Student: How does a nanobody grip a site that mixes greasy helical side chains, charged residues and flexible loops? The target is an ester cyclase, and both chains are numbered sequentially, without an antibody numbering scheme.

Target: MEEARNITVRSCEVFNDHDERPPNVAEFTFEAPGGVRLEGREPAASYDKARLKGFPNARRTVQNEVVSGPWVVQECTVEGRHSDPLDGPAGIISATGREVVVKCVHIGRYENGFATDVKLYYDQIDLLTQLGLMSEPA

Starting nanobody: QVQLQESGGGLVQAGGSLRLSCAVSGIAVGAFSIYWYRQAPGKQRELVAIILPNGRQFYADSAKGRFTISRDNTKNTVYLQMDNLKPEDTAVYYCNAQDLADNYWGQGTQVTVSS

Backbone model:
């Protein structure tokens, strides 16, 4: 439990430093909204790089954490400004200049001090609305 | 096997109307968020409209007031009613069904708006 928390803090620091290098774990699975399923650290790092590309100042902050055995669940916020083109699942989104605050849940399974499974959950429509790309009828 | 099939595209004069259909099989359309995207030649794919499982609707600024997304759960079909069409609406229109785990695309239907 303490080891999993320490690694989760380190992972948040890697995200916030925009580090693109994959960790030293041979097997890793990653899932995210939009049917994203990736195996291996390199594809998962490429996903983060594509997301961070549109938000070069993005920062993730852990708001709450639940630990159960090898599992760590974190409620997070990711803040950033959409200042560069964003590689999205349906194509590139031109910079909007908008500031966003995205709430997300990060679920990680850890073995021997390293994440082996990560699932990311967030509201994609909330993000699009904050970017000014979509709105409800008045 | 999940399949999304768009139809209703075609050639229309500016100011005219078209109704696109997205017929869905293999999933219940009401359990997914359904998106309409469009892509003009040489341009980036862009979102046009969304309908949520709970029926809430979202539109891009370019579509608001002119386009209406709707869903018929008994026919398992989503529609995009496009009114007052402009040449800049010319594109291939795609329907897309997403939930947390899955992301399904149709093949697209061509809409061409002449001046």
């Amino acid at each position: 439990m303490e080891e999993a928390r320490n690694i989760t803090v380190r992972s948040c620091e890697v995200f916030n430093d925009h580090d693109e290098r994959p960790p030293n774990v041979a097997e890793f699975t990653f899932e995210a909204p939009g049917g994203v399923r990736l195996e291996g650290r390199e594809p998962a790092a490429s996903y983060d790089k594509a997301r961070l590309k549109g938000f070069p100042n993005a920062r993730r902050t852990v708001q709450n954490e639940v630990v159960s055995g090898p599992w760590v669940v974190q409620e997070c916020t990711v803040e950033g400004r959409h200042s560069d083109p964003l590689d999205g699942p349906a194509g590139i989104i031109s910079a909007t200049g908008r500031e966003v605050v995205v709430k997300c849940v990060h679920i990680g399974r850890y073995e021997n001090g390293f994440a082996t499974d990560v699932k990311l959950y967030y509201d994609q429509i909330d993000l699009l609305t904050q970017l000014g790309l979509m709105s409800e009828p008045a | 096997q999940v399949q999304l099939q768009e139809s209703g595209g075609g050639l229309v004069q500016a100011g005219g109307s078209l109704r696109l259909s997205c017929a869905v099989s293999g999933i219940a359309v009401g359990a997914f968020s359904i998106y309409w995207y469009r892509q003009a030649p040489g341009k980036q794919r862009e979102l046009v409209a969304i309908i949520l499982p709970n029926g809430r609707q979202f539109y891009a600024d370019s579509a608001k007031g002119r386009f209406t997304i709707s869903r018929d759960n008994t026919k398992n079909t989503v529609y995009l009613q496009m009114d007052n069409l402009k040449p800049e609406d010319t594109a291939v229109y795609y329907c897309n069904a997403q939930d947390l785990a899955d992301n399904y695309w149709g093949q697209g239907t061509q809409v061409t708006v002449s001046s």

Tutor: It has to cover nonpolar surface while finding partners for the polar groups it buries. Every structure and outcome here is computed, with no experiment behind it.

Student: Is the R56Y/F58L mutant predicted to bind more tightly than the starting sequence?

Tutor: No, predicted binding is far weaker, with no reliable pose. In the binder's CDR2, R56 forms a salt bridge with target E136, and F58 lies against target I125, M134, S135 and E136. The mutant gives up both a charge and a broad ring, so either loss could be responsible.

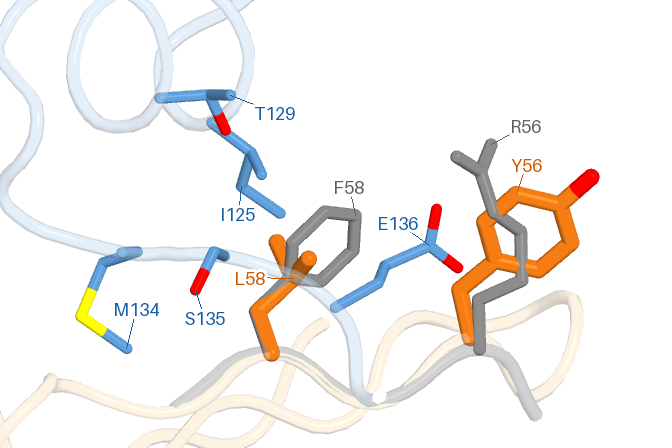
R56Y/F58L overlaid on the parent pose near target I125, M134 and E136, with old side chains gray, new ones orange and target residues blue. Each close-up shows one of several predicted models, with close polar atoms joined by dashes; the description keeps to bonds found in a majority of the models.

Student: If we make N103Q, do we lose predicted affinity?

Tutor: Yes, it falls sharply, and no convincing complex emerges. N103 in CDR3 rests against target G34 and hydrogen-bonds to its backbone. Glutamine keeps the amide but is longer, which may not fit so close to that loop.

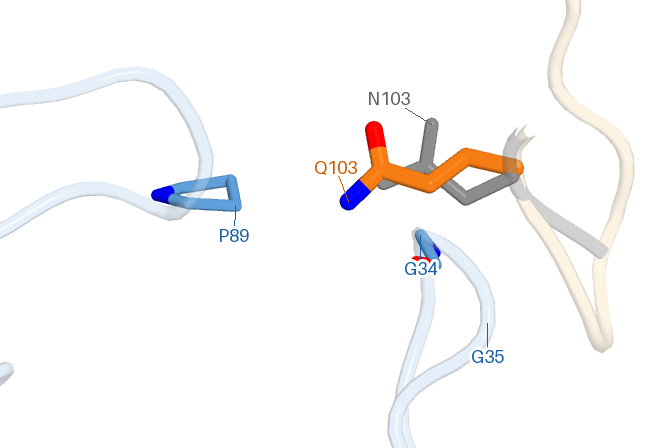
N103Q overlaid on the parent pose beside target G34, G35 and P89.

Student: Where does S33D/L100F land?

Tutor: Above the parent in predicted binding, so it becomes the parent sequence. In CDR3, L100 touches only target Y121, whereas F100 also reaches E31, A32 and P33 and makes a backbone hydrogen bond with G35. Binder Q98 gains a hydrogen bond to target Q124. In CDR1, S33 grazes target I125, and D33 has no lasting contact. The new contacts center on CDR3, but neither mutation is tested alone.

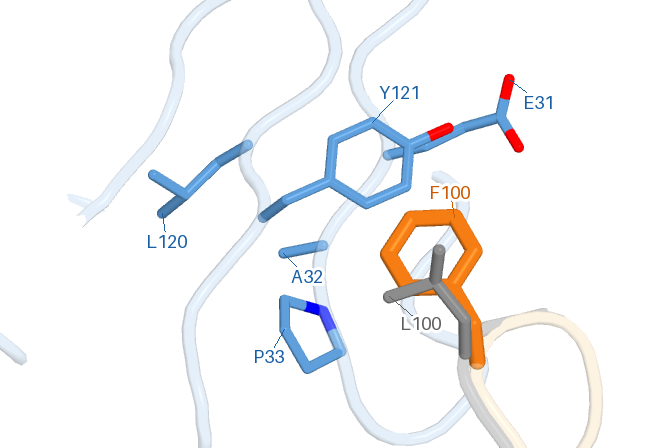
L100F with target E31, A32, P33, L120 and Y121.

Student: Is Q57R/N103A a poorer binder in the predictions?

Tutor: No, a better one, and both mutations carry forward. Position 57 in CDR2 only brushes target S135 to P137, before and after. A103 gives up the hydrogen bond to target G34, but binder Q98 now touches G34 and F100 bonds to its backbone. Binder Y35 gains a hydrogen bond to target Q124, while K64 loses one to E136. A small residue at 103 may let CDR3 settle closer, though R57 could contribute.

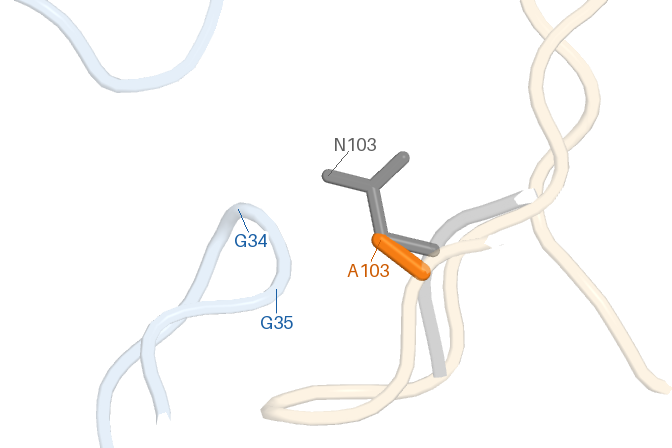
N103A beside target G34 and G35.

Student: Would swapping in R56H be an upgrade?

Tutor: No, a large predicted downgrade. Histidine is shorter and mostly neutral, and the salt bridge to target E136 dwindles to a glancing contact. Binder F100 also loses target E31 and A32. This single mutation suggests that the charge pair helps seat the whole nanobody.

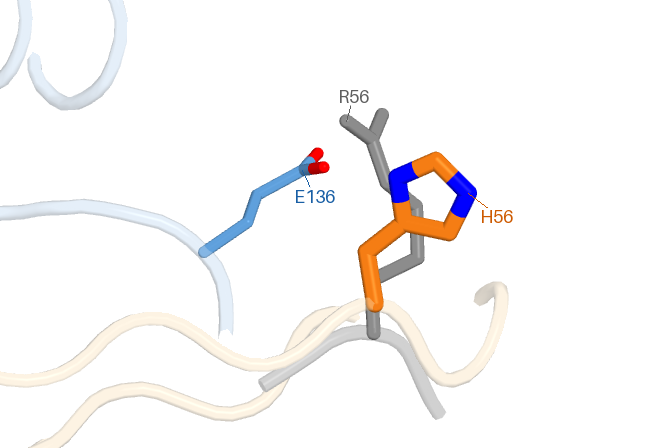
R56H beside target E136.

Student: What does F100G do to target engagement?

Tutor: Probably nothing much, so F100 stays. Glycine loses the ring's contacts with target E31 to P33 and K119 to Y121, yet keeps the backbone hydrogen bonds to G34 and G35. Those bonds may matter more than the ring.

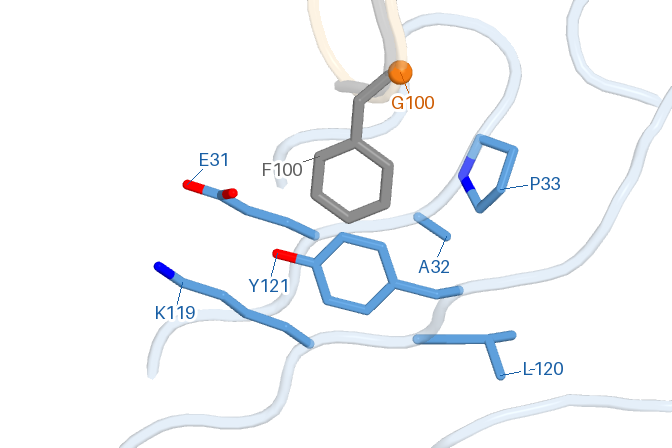
F100G with target E31 to P33 and K119 to Y121.

Student: Is D99R expected to bind more tightly than the parent sequence?

Tutor: Yes, it is predicted to bind more tightly and becomes the parent. Neither residue at this CDR3 position holds a target contact, and binder Y35 and F100 lose touch with target I125 and L120, respectively. The contacts don't explain the gain. Reversing the charge might suit this acidic target or alter the loop's shape.

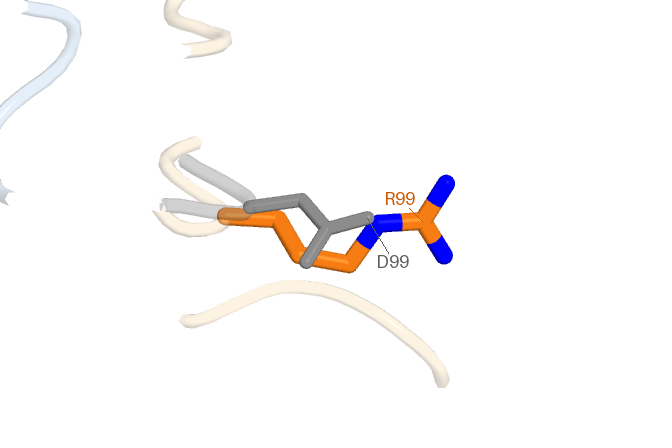
D99R, with no target residue close enough to show.

Student: Does A31L cost us affinity?

Tutor: No, predicted affinity is kept, and the parent stays. Neither side chain at this CDR1 position engages the target, so the extra nonpolar bulk apparently has nothing to cover.

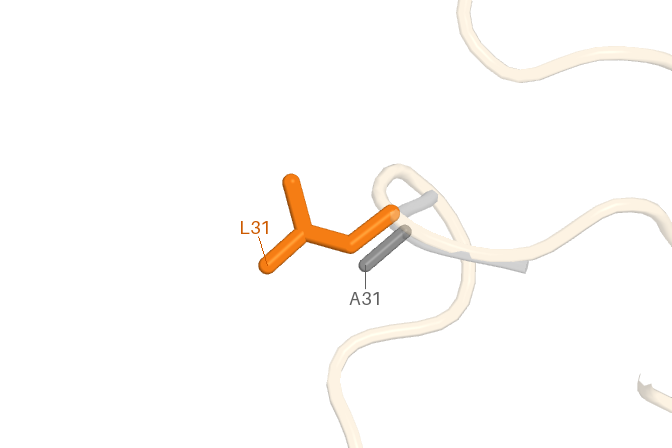
A31L, with no target residue near enough to draw.

Student: Where does Y59S/A103D fall relative to the parent?

Tutor: Far below it in predicted binding. In CDR2, serine keeps Y59's backbone hydrogen bond with target S135 but loses its contact with P137. D103 presses on target G35, which alanine only skims. Binder Q44, K64 and W105 also let go of target I92, S135 and A90, respectively. Lost proline contact or a charge crowding the glycine loop could each be the cause.

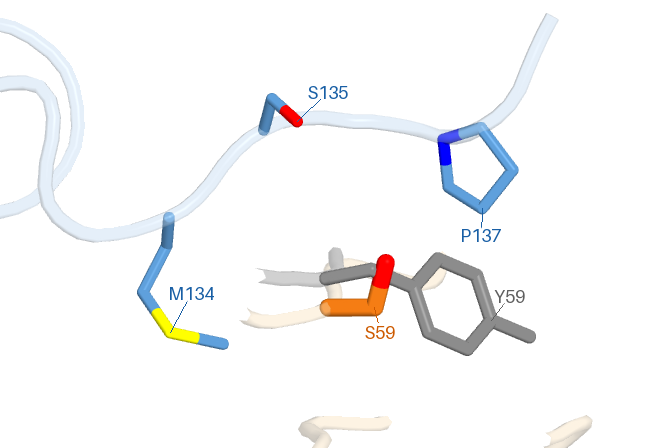
Y59S near target M134, S135 and P137.

Student: Is N54S/R57T predicted to be a poorer binder?

Tutor: No, an equivalent one, and it is not adopted. Position 54 in CDR2 stays clear of the target, and threonine brushes target S135 to P137 just as arginine does. The charge at 57 appears dispensable.

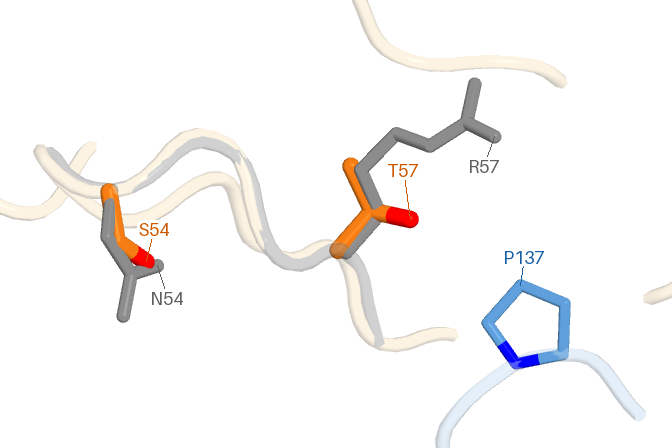
N54S/R57T near target P137.

Student: Suppose we swap in A101L. Is that an upgrade?

Tutor: No, a predicted downgrade. A101 in CDR3 sits against target E31 and R37. Leucine leaves R37 and reaches A32, P33, K119 and Y121, but the binder loses Y35's hydrogen bond to Q124, Q98's contact with G34 and F100's with E31. The larger side chain seems to gain its contacts by displacing its neighbors.

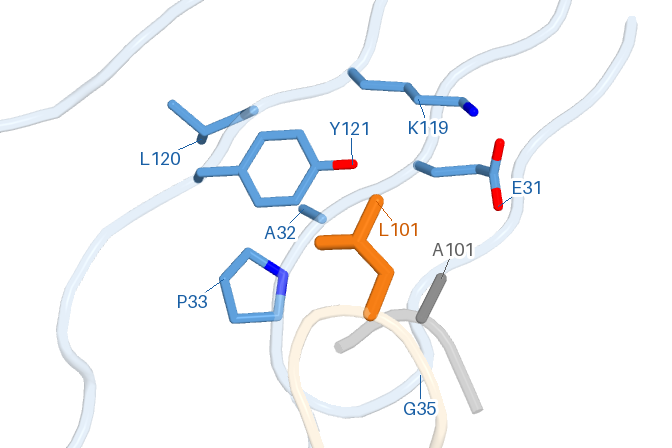
A101L among target E31, A32, P33, K119 and Y121.

Student: What is the likely consequence of D102H?

Tutor: Probably no change in engagement, so D102 remains. Its salt bridge from CDR3 to target R37 disappears, as does binder A101's contact with R37, and histidine merely grazes target G35. Unlike the bridge at binder R56, this one seems expendable.

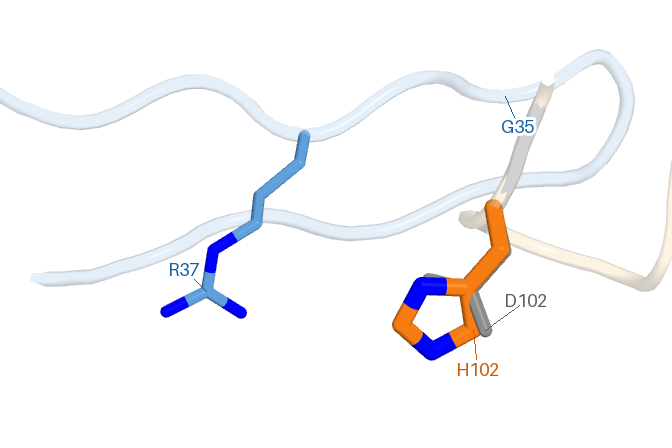
D102H near target G35 and R37.

Student: Does R57L/Y59E bind more tightly in the predictions?

Tutor: No, far more weakly, and in a different pose. L57 now lies against target S135 and hydrogen-bonds to it through its own backbone, while E59 loses both S135 and P137. Glutamate is a poor partner for proline and might be repelled by target E136, but the two mutations cannot be separated.

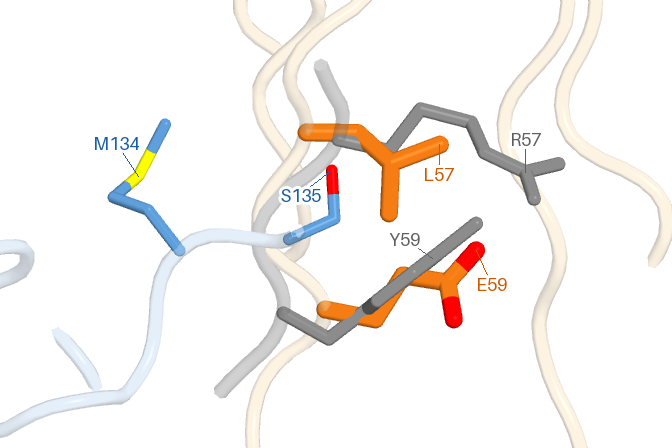
R57L/Y59E near target M134 and S135, with the parent overlaid on the mutant's pose.

Student: If we make R56W/R57K, does predicted affinity drop?

Tutor: Yes, steeply, with no dependable pose. Tryptophan cannot replace R56's salt bridge to target E136, and a lysine next door evidently does not compensate. Given R56H, position 56 is the likelier cause.

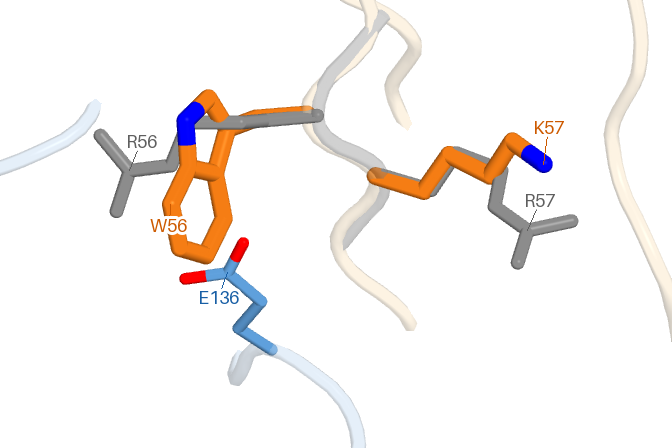
R56W/R57K overlaid on the parent pose beside target E136.

Student: Where does Y59L land?

Tutor: On par in predicted binding, so Y59 is retained. Leucine keeps both the backbone hydrogen bond with target S135 and the contact with P137. A nonpolar side chain reaching the proline seems sufficient, even without a ring.

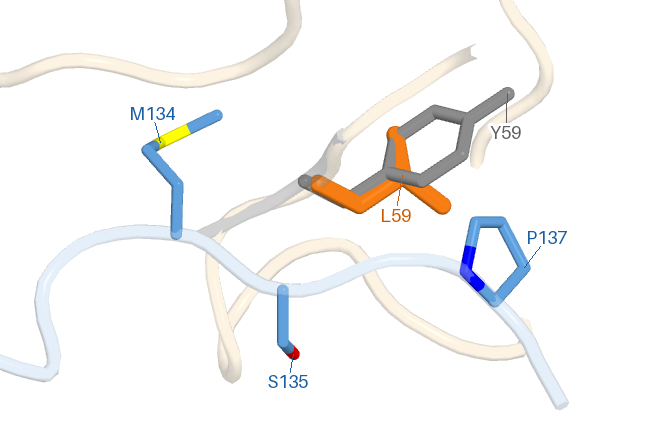
Y59L near target M134, S135 and P137.

Student: Is I50W/A101I a poorer binder?

Tutor: Yes, it is predicted to be far poorer, with no trustworthy pose. I50 in CDR2 nestles against target I125 and M134, where tryptophan may be too large. Isoleucine adds bulk beside target E31 and R37, at a position where leucine is already unfavorable. Either could be responsible.

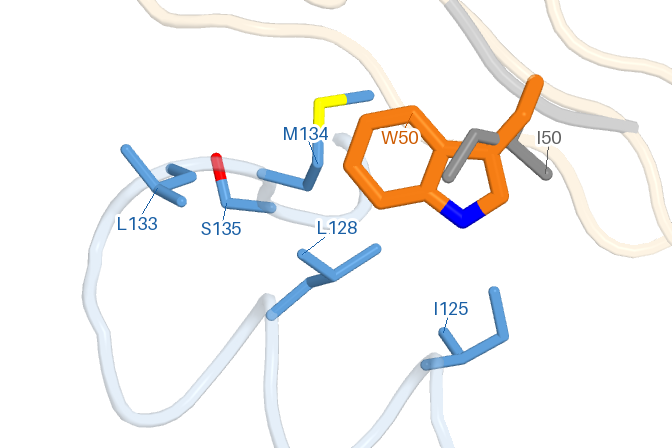
I50W overlaid on the parent pose among target I125, L128, L133, M134 and S135.

Student: Which sequence is best overall?

Tutor: The one carrying S33D/Q57R/D99R/L100F/N103A. Its modelled interface is confident, and its predicted binding is far better than the start's.

Final nanobody: QVQLQESGGGLVQAGGSLRLSCAVSGIAVGAFDIYWYRQAPGKQRELVAIILPNGRRFYADSAKGRFTISRDNTKNTVYLQMDNLKPEDTAVYYCNAQRFADAYWGQGTQVTVSS

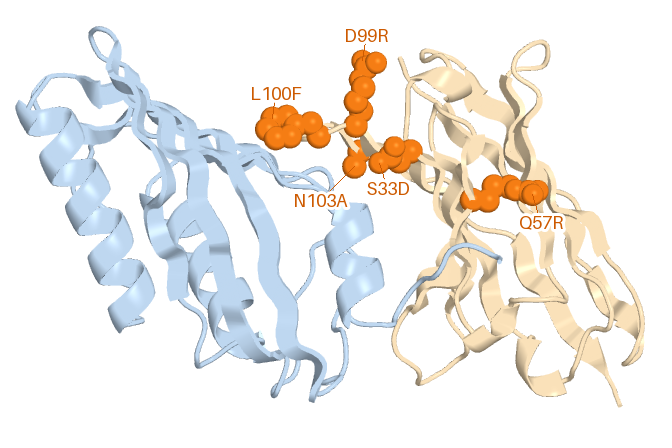
The final complex, with target pale blue, binder pale orange and mutated side chains as orange spheres.

Student: What does this target want from a binder?

Tutor: The predictions favor arginine at binder 56 to pair with target E136, and a nonpolar residue such as tyrosine or leucine at 59 against P137. Binder L47, I50, L52 and F58 cover the greasy patch of target I125, L128 and M134, while Y37 and W105 meet A90, although none is tested alone.

In CDR3, they favor backbone hydrogen bonds from position 100 to target G34 and G35, with the ring optional, plus arginine at 99 and small residues at 101 and probably 103. Binder Y35 and Q98 supply polar partners for target Q124. Positions 31, 54, 57 and 102 appear tolerant. The predictions argue against replacing R56 or enlarging 101 or 103 and, less certainly, against a polar residue at 59 or more bulk at 50.